Scientist: A methionine sits in a loop amid the site on our target, acyl carrier protein from Clostridium. The target reads: MNINEYNRFIKIIKEKLPPNFNNLEIKKYFTLSEDLMINSILFYSLLIDIEKNFNITFENVTMDADEYRTVGDLAQYITQLLEEEKSGVK

The starting nanobody, numbered sequentially along its chain, reads: QVQLVESGGGVVQPGRSLRLSCAASGSISRVRLMGWYRQAPGKQRELVASILLRYDVTNYADSVKGRFTISRDNSKNTMYLQMNSLKPEDTAVYYCYALKLLLSLYTLQPYIAYWGQGTQVTVSS

In silico complex, binder last:
Amino acid sequence: MNINEYNRFIKIIKEKLPPNFNNLEIKKYFTLSEDLMINSILFYSLLIDIEKNFNITFENVTMDADEYRTVGDLAQYITQLLEEEKSGVK
Amino acid sequence: QVQLVESGGGVVQPGRSLRLSCAASGSISRVRLMGWYRQAPGKQRELVASILLRYDVTNYADSVKGRFTISRDNSKNTMYLQMNSLKPEDTAVYYCYALKLLLSLYTLQPYIAYWGQGTQVTVSS
Repeated sequence: MNINEYNRFIKIIKEKLPPNFNNLEIKKYFTLSEDLMINSILFYSLLIDIEKNFNITFENVTMDADEYRTVGDLAQYITQLLEEEKSGVK
Repeated sequence: QVQLVESGGGVVQPGRSLRLSCAASGSISRVRLMGWYRQAPGKQRELVASILLRYDVTNYADSVKGRFTISRDNSKNTMYLQMNSLKPEDTAVYYCYALKLLLSLYTLQPYIAYWGQGTQVTVSS
């Protein structure tokens, strides 16, 4: 994920957060559920917004925000999906 | 079920310092984010500073960066705002807040916000 793509990803995350997180620098080691307060409903909404923004599809992704799933974990998964689209391995 | 009590406000001259305290009590085990908002007369509340308690990661409004420092003492469940180089535009009621993470996975809002009653800070000659 290049810096512009990463900044778009972070902006989408920030739109799901309470306003009390405004201006907080989002660290890759933050968990989505415990640190950023993204429950299963918000996680589903977040995935939909990412799919729309990046024109990708999350297949068979659990709808529950895993307690240990981090911002970095999601960023890595998105990067892999973007590389598969770009490489044309089909 | 979270009670927040602010203290340390007052009247000071420009360039001086104040330290605000926010003591938290009650069911605080799932409080994840704390911080300060302020409201000047005729203005909306604005975020001043926040601290993510798990890592002590801090955040500040641009207008207070370099002058204000948020910190906490876990042993006393108390959060502080050190306000240095105070300016007349810092005059406001300062509110402590806390976000408590709810256990429900399927609520539309996964947290509840608690607010203190506020403490007045006045910076004037």

Colleague: The structures and binding effects I describe are all computed, not measured.

Scientist: What does the first round, Y111A, do to binding?

Colleague: Predicted binding falls sharply. The binder's Tyr111, in CDR3, lies against the target's Pro18 and Met37. With alanine no reliable complex emerges, suggesting that this nonpolar patch needs a large side chain.

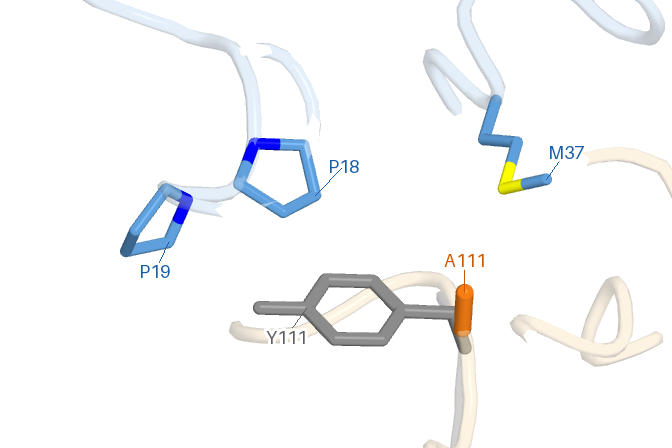
Y111A near target Pro18, Pro19 and Met37, with the old side chain gray, the new orange and the target blue. The close-ups each come from a single predicted structure, whose polar contacts are dashed; only those that persist from model to model count as bonds in the text.

Scientist: Would R54N+P110W bind less well than the best design so far?

Colleague: Yes, far less well in the prediction. The binder's Arg54, in CDR2, forms a salt bridge with target Asp35, while CDR3's Pro110 nestles against target Met37, Asn39 and Leu42. The variant has no dependable placement. Tryptophan may be too bulky, but neither edit is isolated.

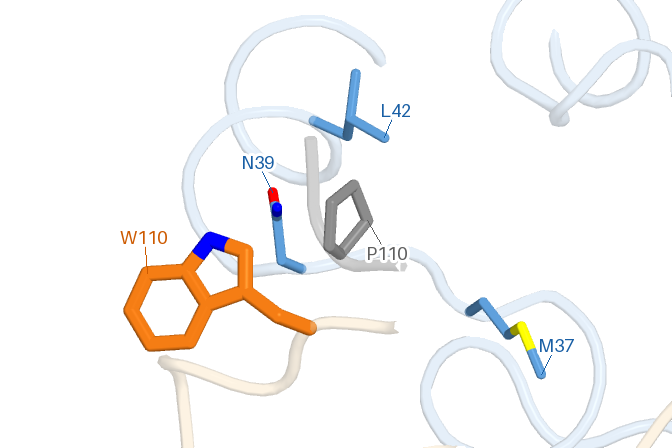
P110W beside target Met37, Asn39 and Leu42.

Scientist: Should I expect L105Q to boost binding?

Colleague: Yes, a boost is predicted, and the edit carries forward. In CDR3, Leu105 hydrogen-bonds to target Asn39 and Ser40 only through its backbone. Glutamine bonds to Ser40's side chain and backbone, and its own backbone pairs with target Ile41. An amide probably suits this polar spot better. The binder's framework Tyr37 also gains a hydrogen bond to target Asn20.

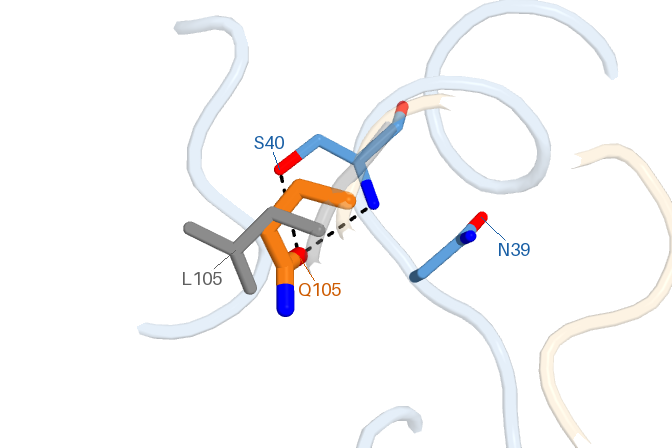
L105Q beside target Asn39 and Ser40.

Scientist: Does binding go down after S50D+T107Y?

Colleague: Yes, the modelled drop is steep, with no credible pose. The binder's Ser50, in CDR2, grazes target Asn20, and the backbone of CDR3's Thr107 bonds to target Asn39. Either the new charge or the large ring could be responsible.

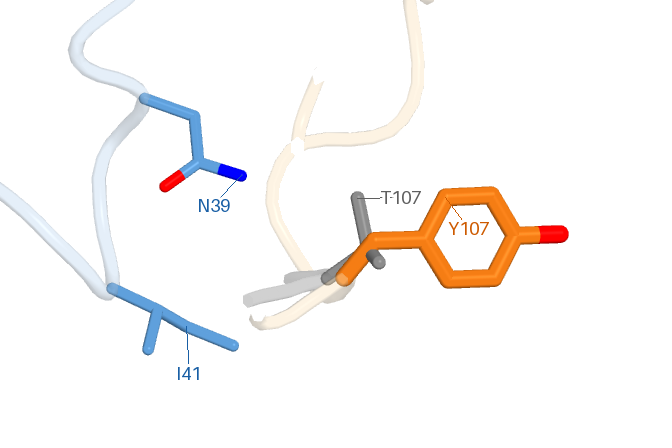
T107Y near target Asn39 and Ile41.

Scientist: Sum up the effect of L99W+K100R, both in CDR3.

Colleague: Much weaker predicted binding. The binder's Leu99 fits against target Pro18, Asn20 and Met37. Tryptophan keeps Pro18 but trades the others for Pro19 and Phe21, while binder Arg100, replacing an unengaged lysine, only brushes Met37. The larger ring may fit poorly, though arginine could share the blame.

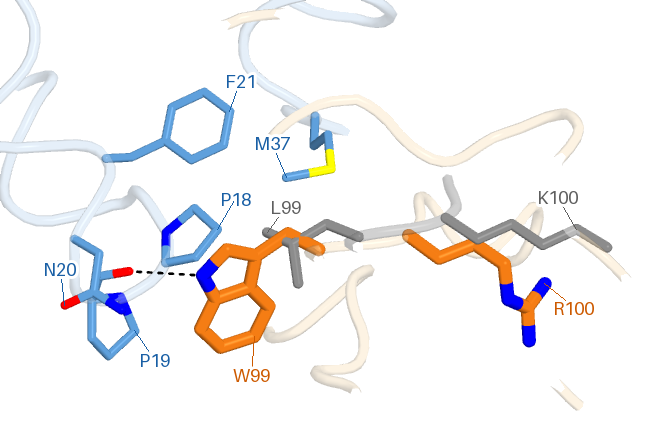
L99W+K100R among target Pro18, Pro19, Asn20, Phe21 and Met37.

Scientist: Is L33E+L52F a weaker binder than the best design so far?

Colleague: Yes, it is computed to be far weaker, without a trustworthy complex. The binder's Leu33, in CDR1, rests on target Asn20 and Phe21, and CDR2's Leu52 on target Phe30. A charge beside Phe21 could be costly, as could crowding at Phe30.

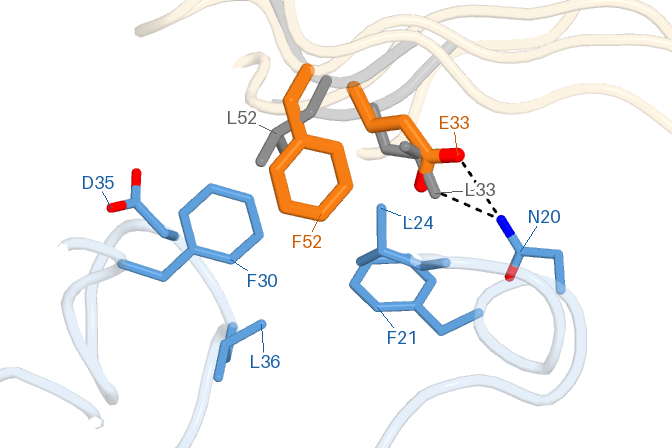
L33E+L52F near target Asn20, Phe21 and Phe30.

Scientist: Is Y55V+L101K likely to help?

Colleague: Yes, predicted binding improves, and both edits stay. In CDR2, valine keeps the tyrosine's contact with target Tyr29 and Phe30 but gives up its hydrogen bond to Asp35. In CDR3, lysine still touches target Met37, as leucine does, and adds a salt bridge to Glu34 and a hydrogen bond to Ser33. Charge pairing plausibly helps, although the edits come together.

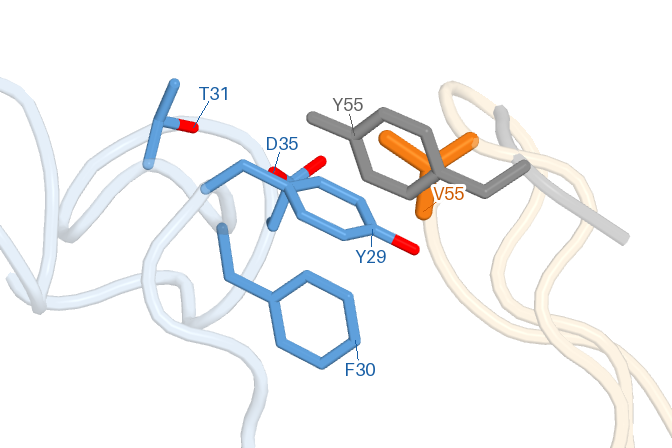
Y55V beside target Tyr29, Phe30, Thr31 and Asp35.

Scientist: And after R32Y+K100R, does binding drop?

Colleague: Yes, heavily in the model. The binder's Arg32, in CDR1, holds target Glu34 by a salt bridge and a backbone hydrogen bond. Tyrosine loses both and leans on target Phe21 and Met37, while binder Arg100 finds no lasting partner. I suspect the lost charge pair, but K100R appears in both poor variants that alter this position's neighborhood, so it remains a suspect too.

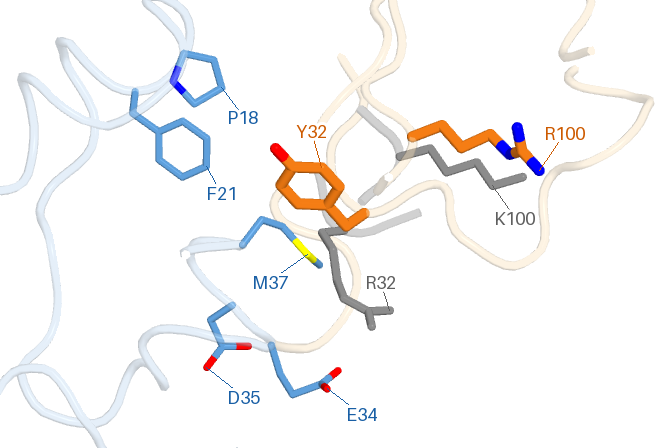
R32Y+K100R near target Phe21, Glu34 and Met37.

Scientist: How does L33F+Y97L affect binding?

Colleague: Predicted binding strengthens, and both edits join the best design so far. The binder's Phe33 touches the same target Asn20 and Phe21 as the leucine, and Leu97, in CDR3, keeps the tyrosine's contact with Asn20. Binder Arg54 gains a hydrogen bond to target Thr31. Phenylalanine may fit Phe21 more snugly, but the contacts don't settle which edit helps.

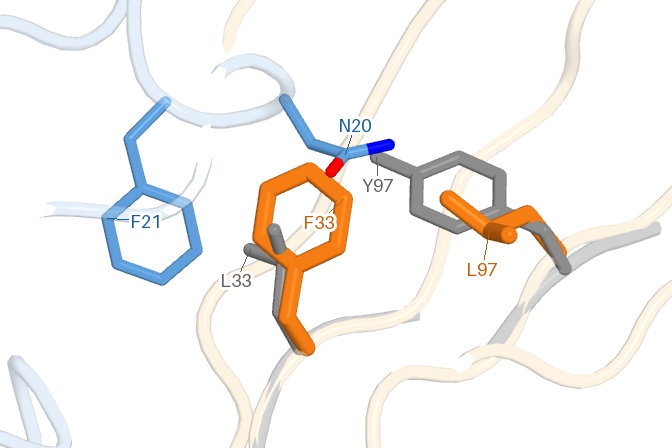
L33F+Y97L beside target Asn20 and Phe21.

Scientist: Would F33Y+Y111G bind less well?

Colleague: Yes, much less well by prediction. The binder's Tyr33 keeps its neighbors and adds a hydrogen bond to the backbone of target Asn20. Gly111, however, loses target Pro18 and scarcely reaches Met37. Given the alanine result, the missing ring is the likelier cause.

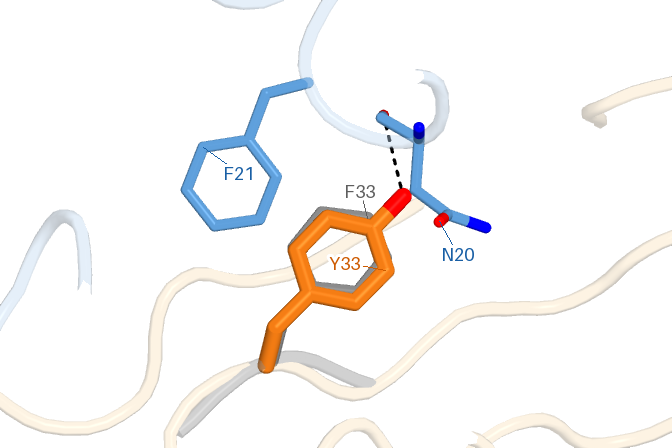
F33Y beside target Asn20 and Phe21.

Scientist: Can I expect a gain from L52D+R54Y?

Colleague: No, expect a large decline, with no convincing pose. The binder's Leu52 now lies against target Phe21 and Phe30, probably an unwelcoming place for a carboxylate. Tyrosine also cannot reproduce binder Arg54's salt bridge to target Asp35. Either could contribute.

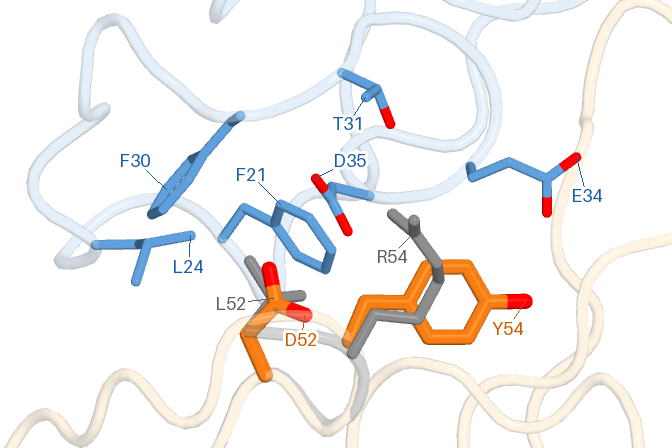
L52D+R54Y laid onto the earlier design's pose, near target Phe21, Phe30 and Asp35.

Scientist: Does L99S lower binding?

Colleague: Yes, predicted binding plunges, and the nanobody finds no reliable position. This lone edit implicates binder Leu99 directly. Serine is presumably too small and polar to fill the space among target Pro18, Asn20 and Met37.

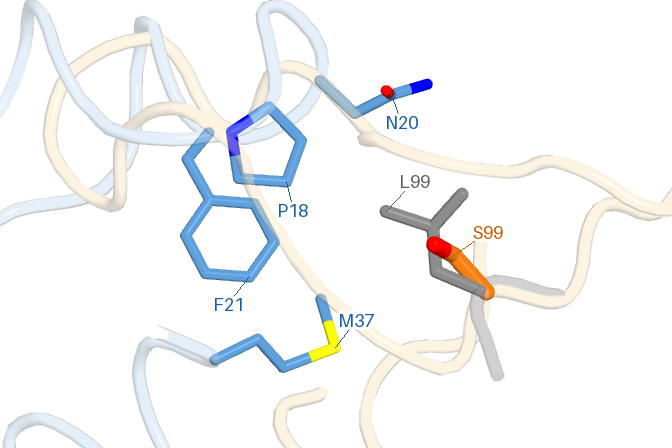
L99S laid onto the earlier design's pose, near target Pro18, Asn20 and Met37.

Scientist: What is the consequence of R54A+V57N, both in CDR2?

Colleague: Predicted binding is essentially unaltered, so neither is kept. Alanine gives up binder Arg54's bonds to target Thr31 and Asp35, while Asn57 touches target Phe30 as the valine does. That salt bridge therefore looks dispensable, and its loss alone is unlikely to explain the earlier declines.

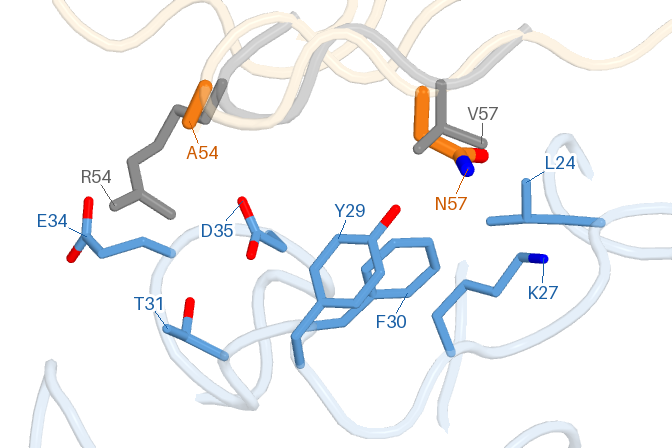
R54A+V57N near target Phe30, Thr31 and Asp35.

Scientist: Would R30G+T107I fall behind the best design so far?

Colleague: No, it is predicted to bind about as well, and is not adopted. The binder's position 30, in CDR1, has no persistent contact before or after. Ile107 retains threonine's bond to target Asn39, which uses the binder's backbone and so needs no hydroxyl.

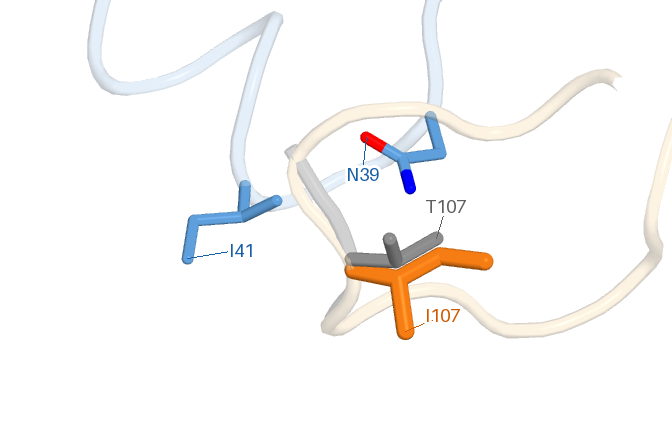
T107I near target Asn39 and Ile41.

Scientist: Should Y111W give a boost?

Colleague: No, expect no real change, so tyrosine stays. The binder's Trp111 covers target Pro18 and Met37 and also reaches Leu17. The patch apparently accepts a larger ring without rewarding it.

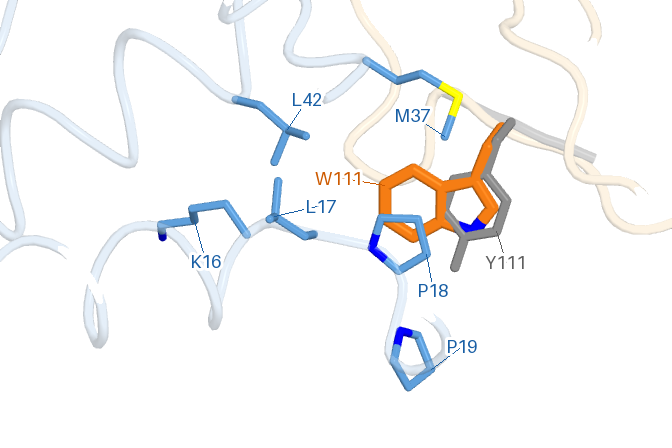
Y111W beside target Leu17, Pro18 and Met37.

Scientist: With F33L+L52G, does binding go down?

Colleague: Yes, far down in the prediction, with no settled complex. The binder's position 33, facing target Asn20 and Phe21, returns to a leucine that earlier designs accommodate. That points toward glycine, which removes binder Leu52's cover of target Phe21 and Phe30, though it isn't isolated.

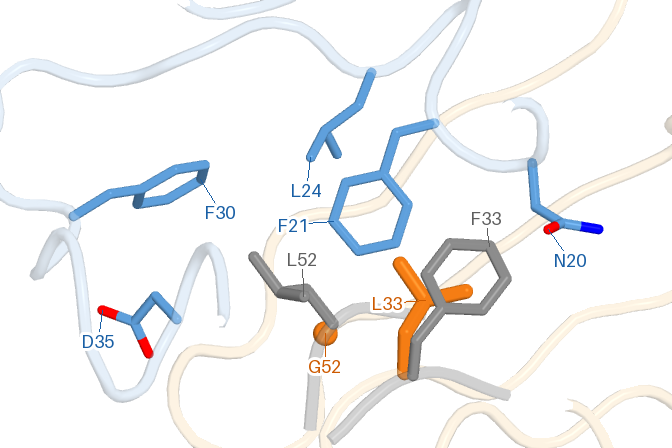
F33L+L52G near target Asn20, Phe21 and Phe30.

Scientist: Sum up Y111F for me.

Colleague: Modelled binding holds level, and tyrosine remains. The binder's Phe111 meets the same target Pro18 and Met37, suggesting that the ring matters and the hydroxyl does not.

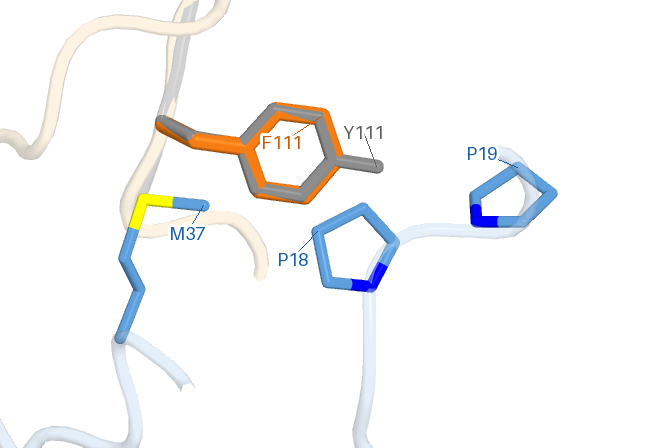
Y111F beside target Pro18, Pro19 and Met37.

Scientist: Would R32K+Y111S bind less well?

Colleague: Yes, predicted binding is far weaker. The binder's Lys32 preserves the salt bridge to target Glu34 but loses arginine's backbone bond and Met37 contact. Ser111 leaves target Pro18 and hardly meets Met37. Losing that ring could suffice, so lysine's own cost is unclear.

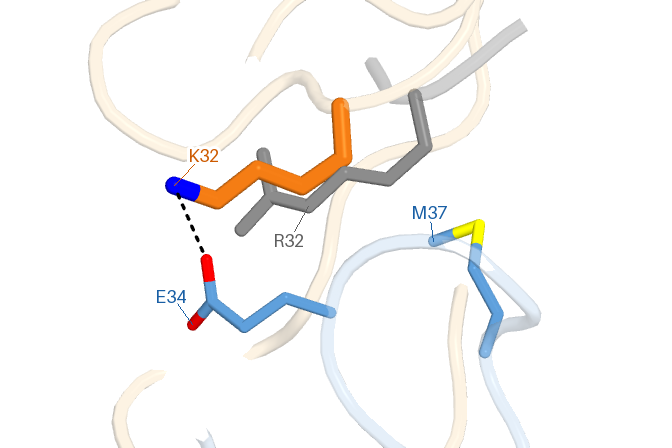
R32K beside target Glu34 and Met37.

Scientist: Should I expect a boost from Y106L?

Colleague: No, little change is predicted, and it is not kept. The binder's Tyr106, in CDR3, only skims target Asn39 and Ile41, as does leucine, so this position seems peripheral.

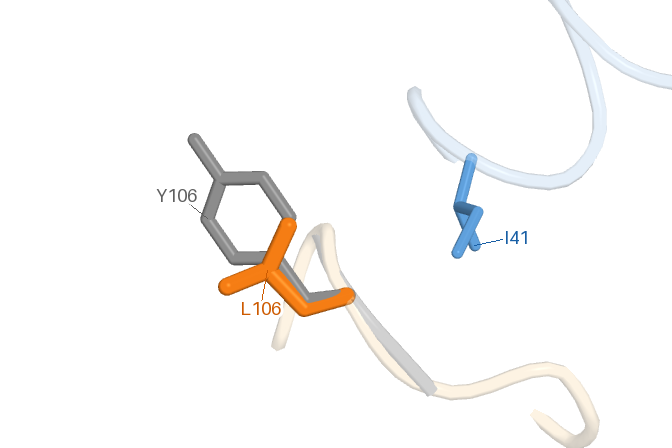
Y106L near target Ile41.

Scientist: Which design is best overall, and what does this target want?

Colleague: The one carrying L33F+Y55V+Y97L+L101K+L105Q, with a confidently modelled interface and far better predicted binding than the start. It reads: QVQLVESGGGVVQPGRSLRLSCAASGSISRVRFMGWYRQAPGKQRELVASILLRVDVTNYADSVKGRFTISRDNSKNTMYLQMNSLKPEDTAVYYCLALKKLLSQYTLQPYIAYWGQGTQVTVSS

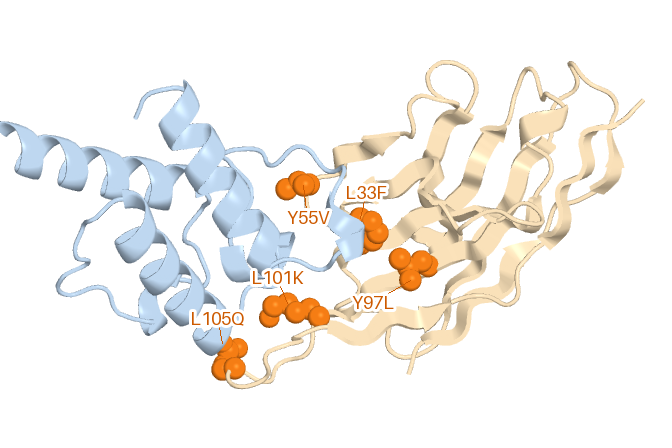
The whole final complex, with the target pale blue, the binder pale orange and side chains that differ from the start as orange spheres.

Colleague: The predictions favor nonpolar cover for target Pro18 and Met37, from an aromatic ring at binder position 111 and leucine at 99. They favor glutamine at binder 105, bonding to target Ser40. With less certainty, since those edits come in pairs, they favor binder Phe33 and Leu52 against target Phe21 and Phe30, and positive binder Arg32 and Lys101 at target Glu34.

Binder positions 30, 54, 57, 106 and 107 tolerate at least some change. Avoid small side chains at binder 99 and 111, and be wary of stripping Leu52, adding bulk at 99 or 110, or placing acidic residues against the target's phenylalanines.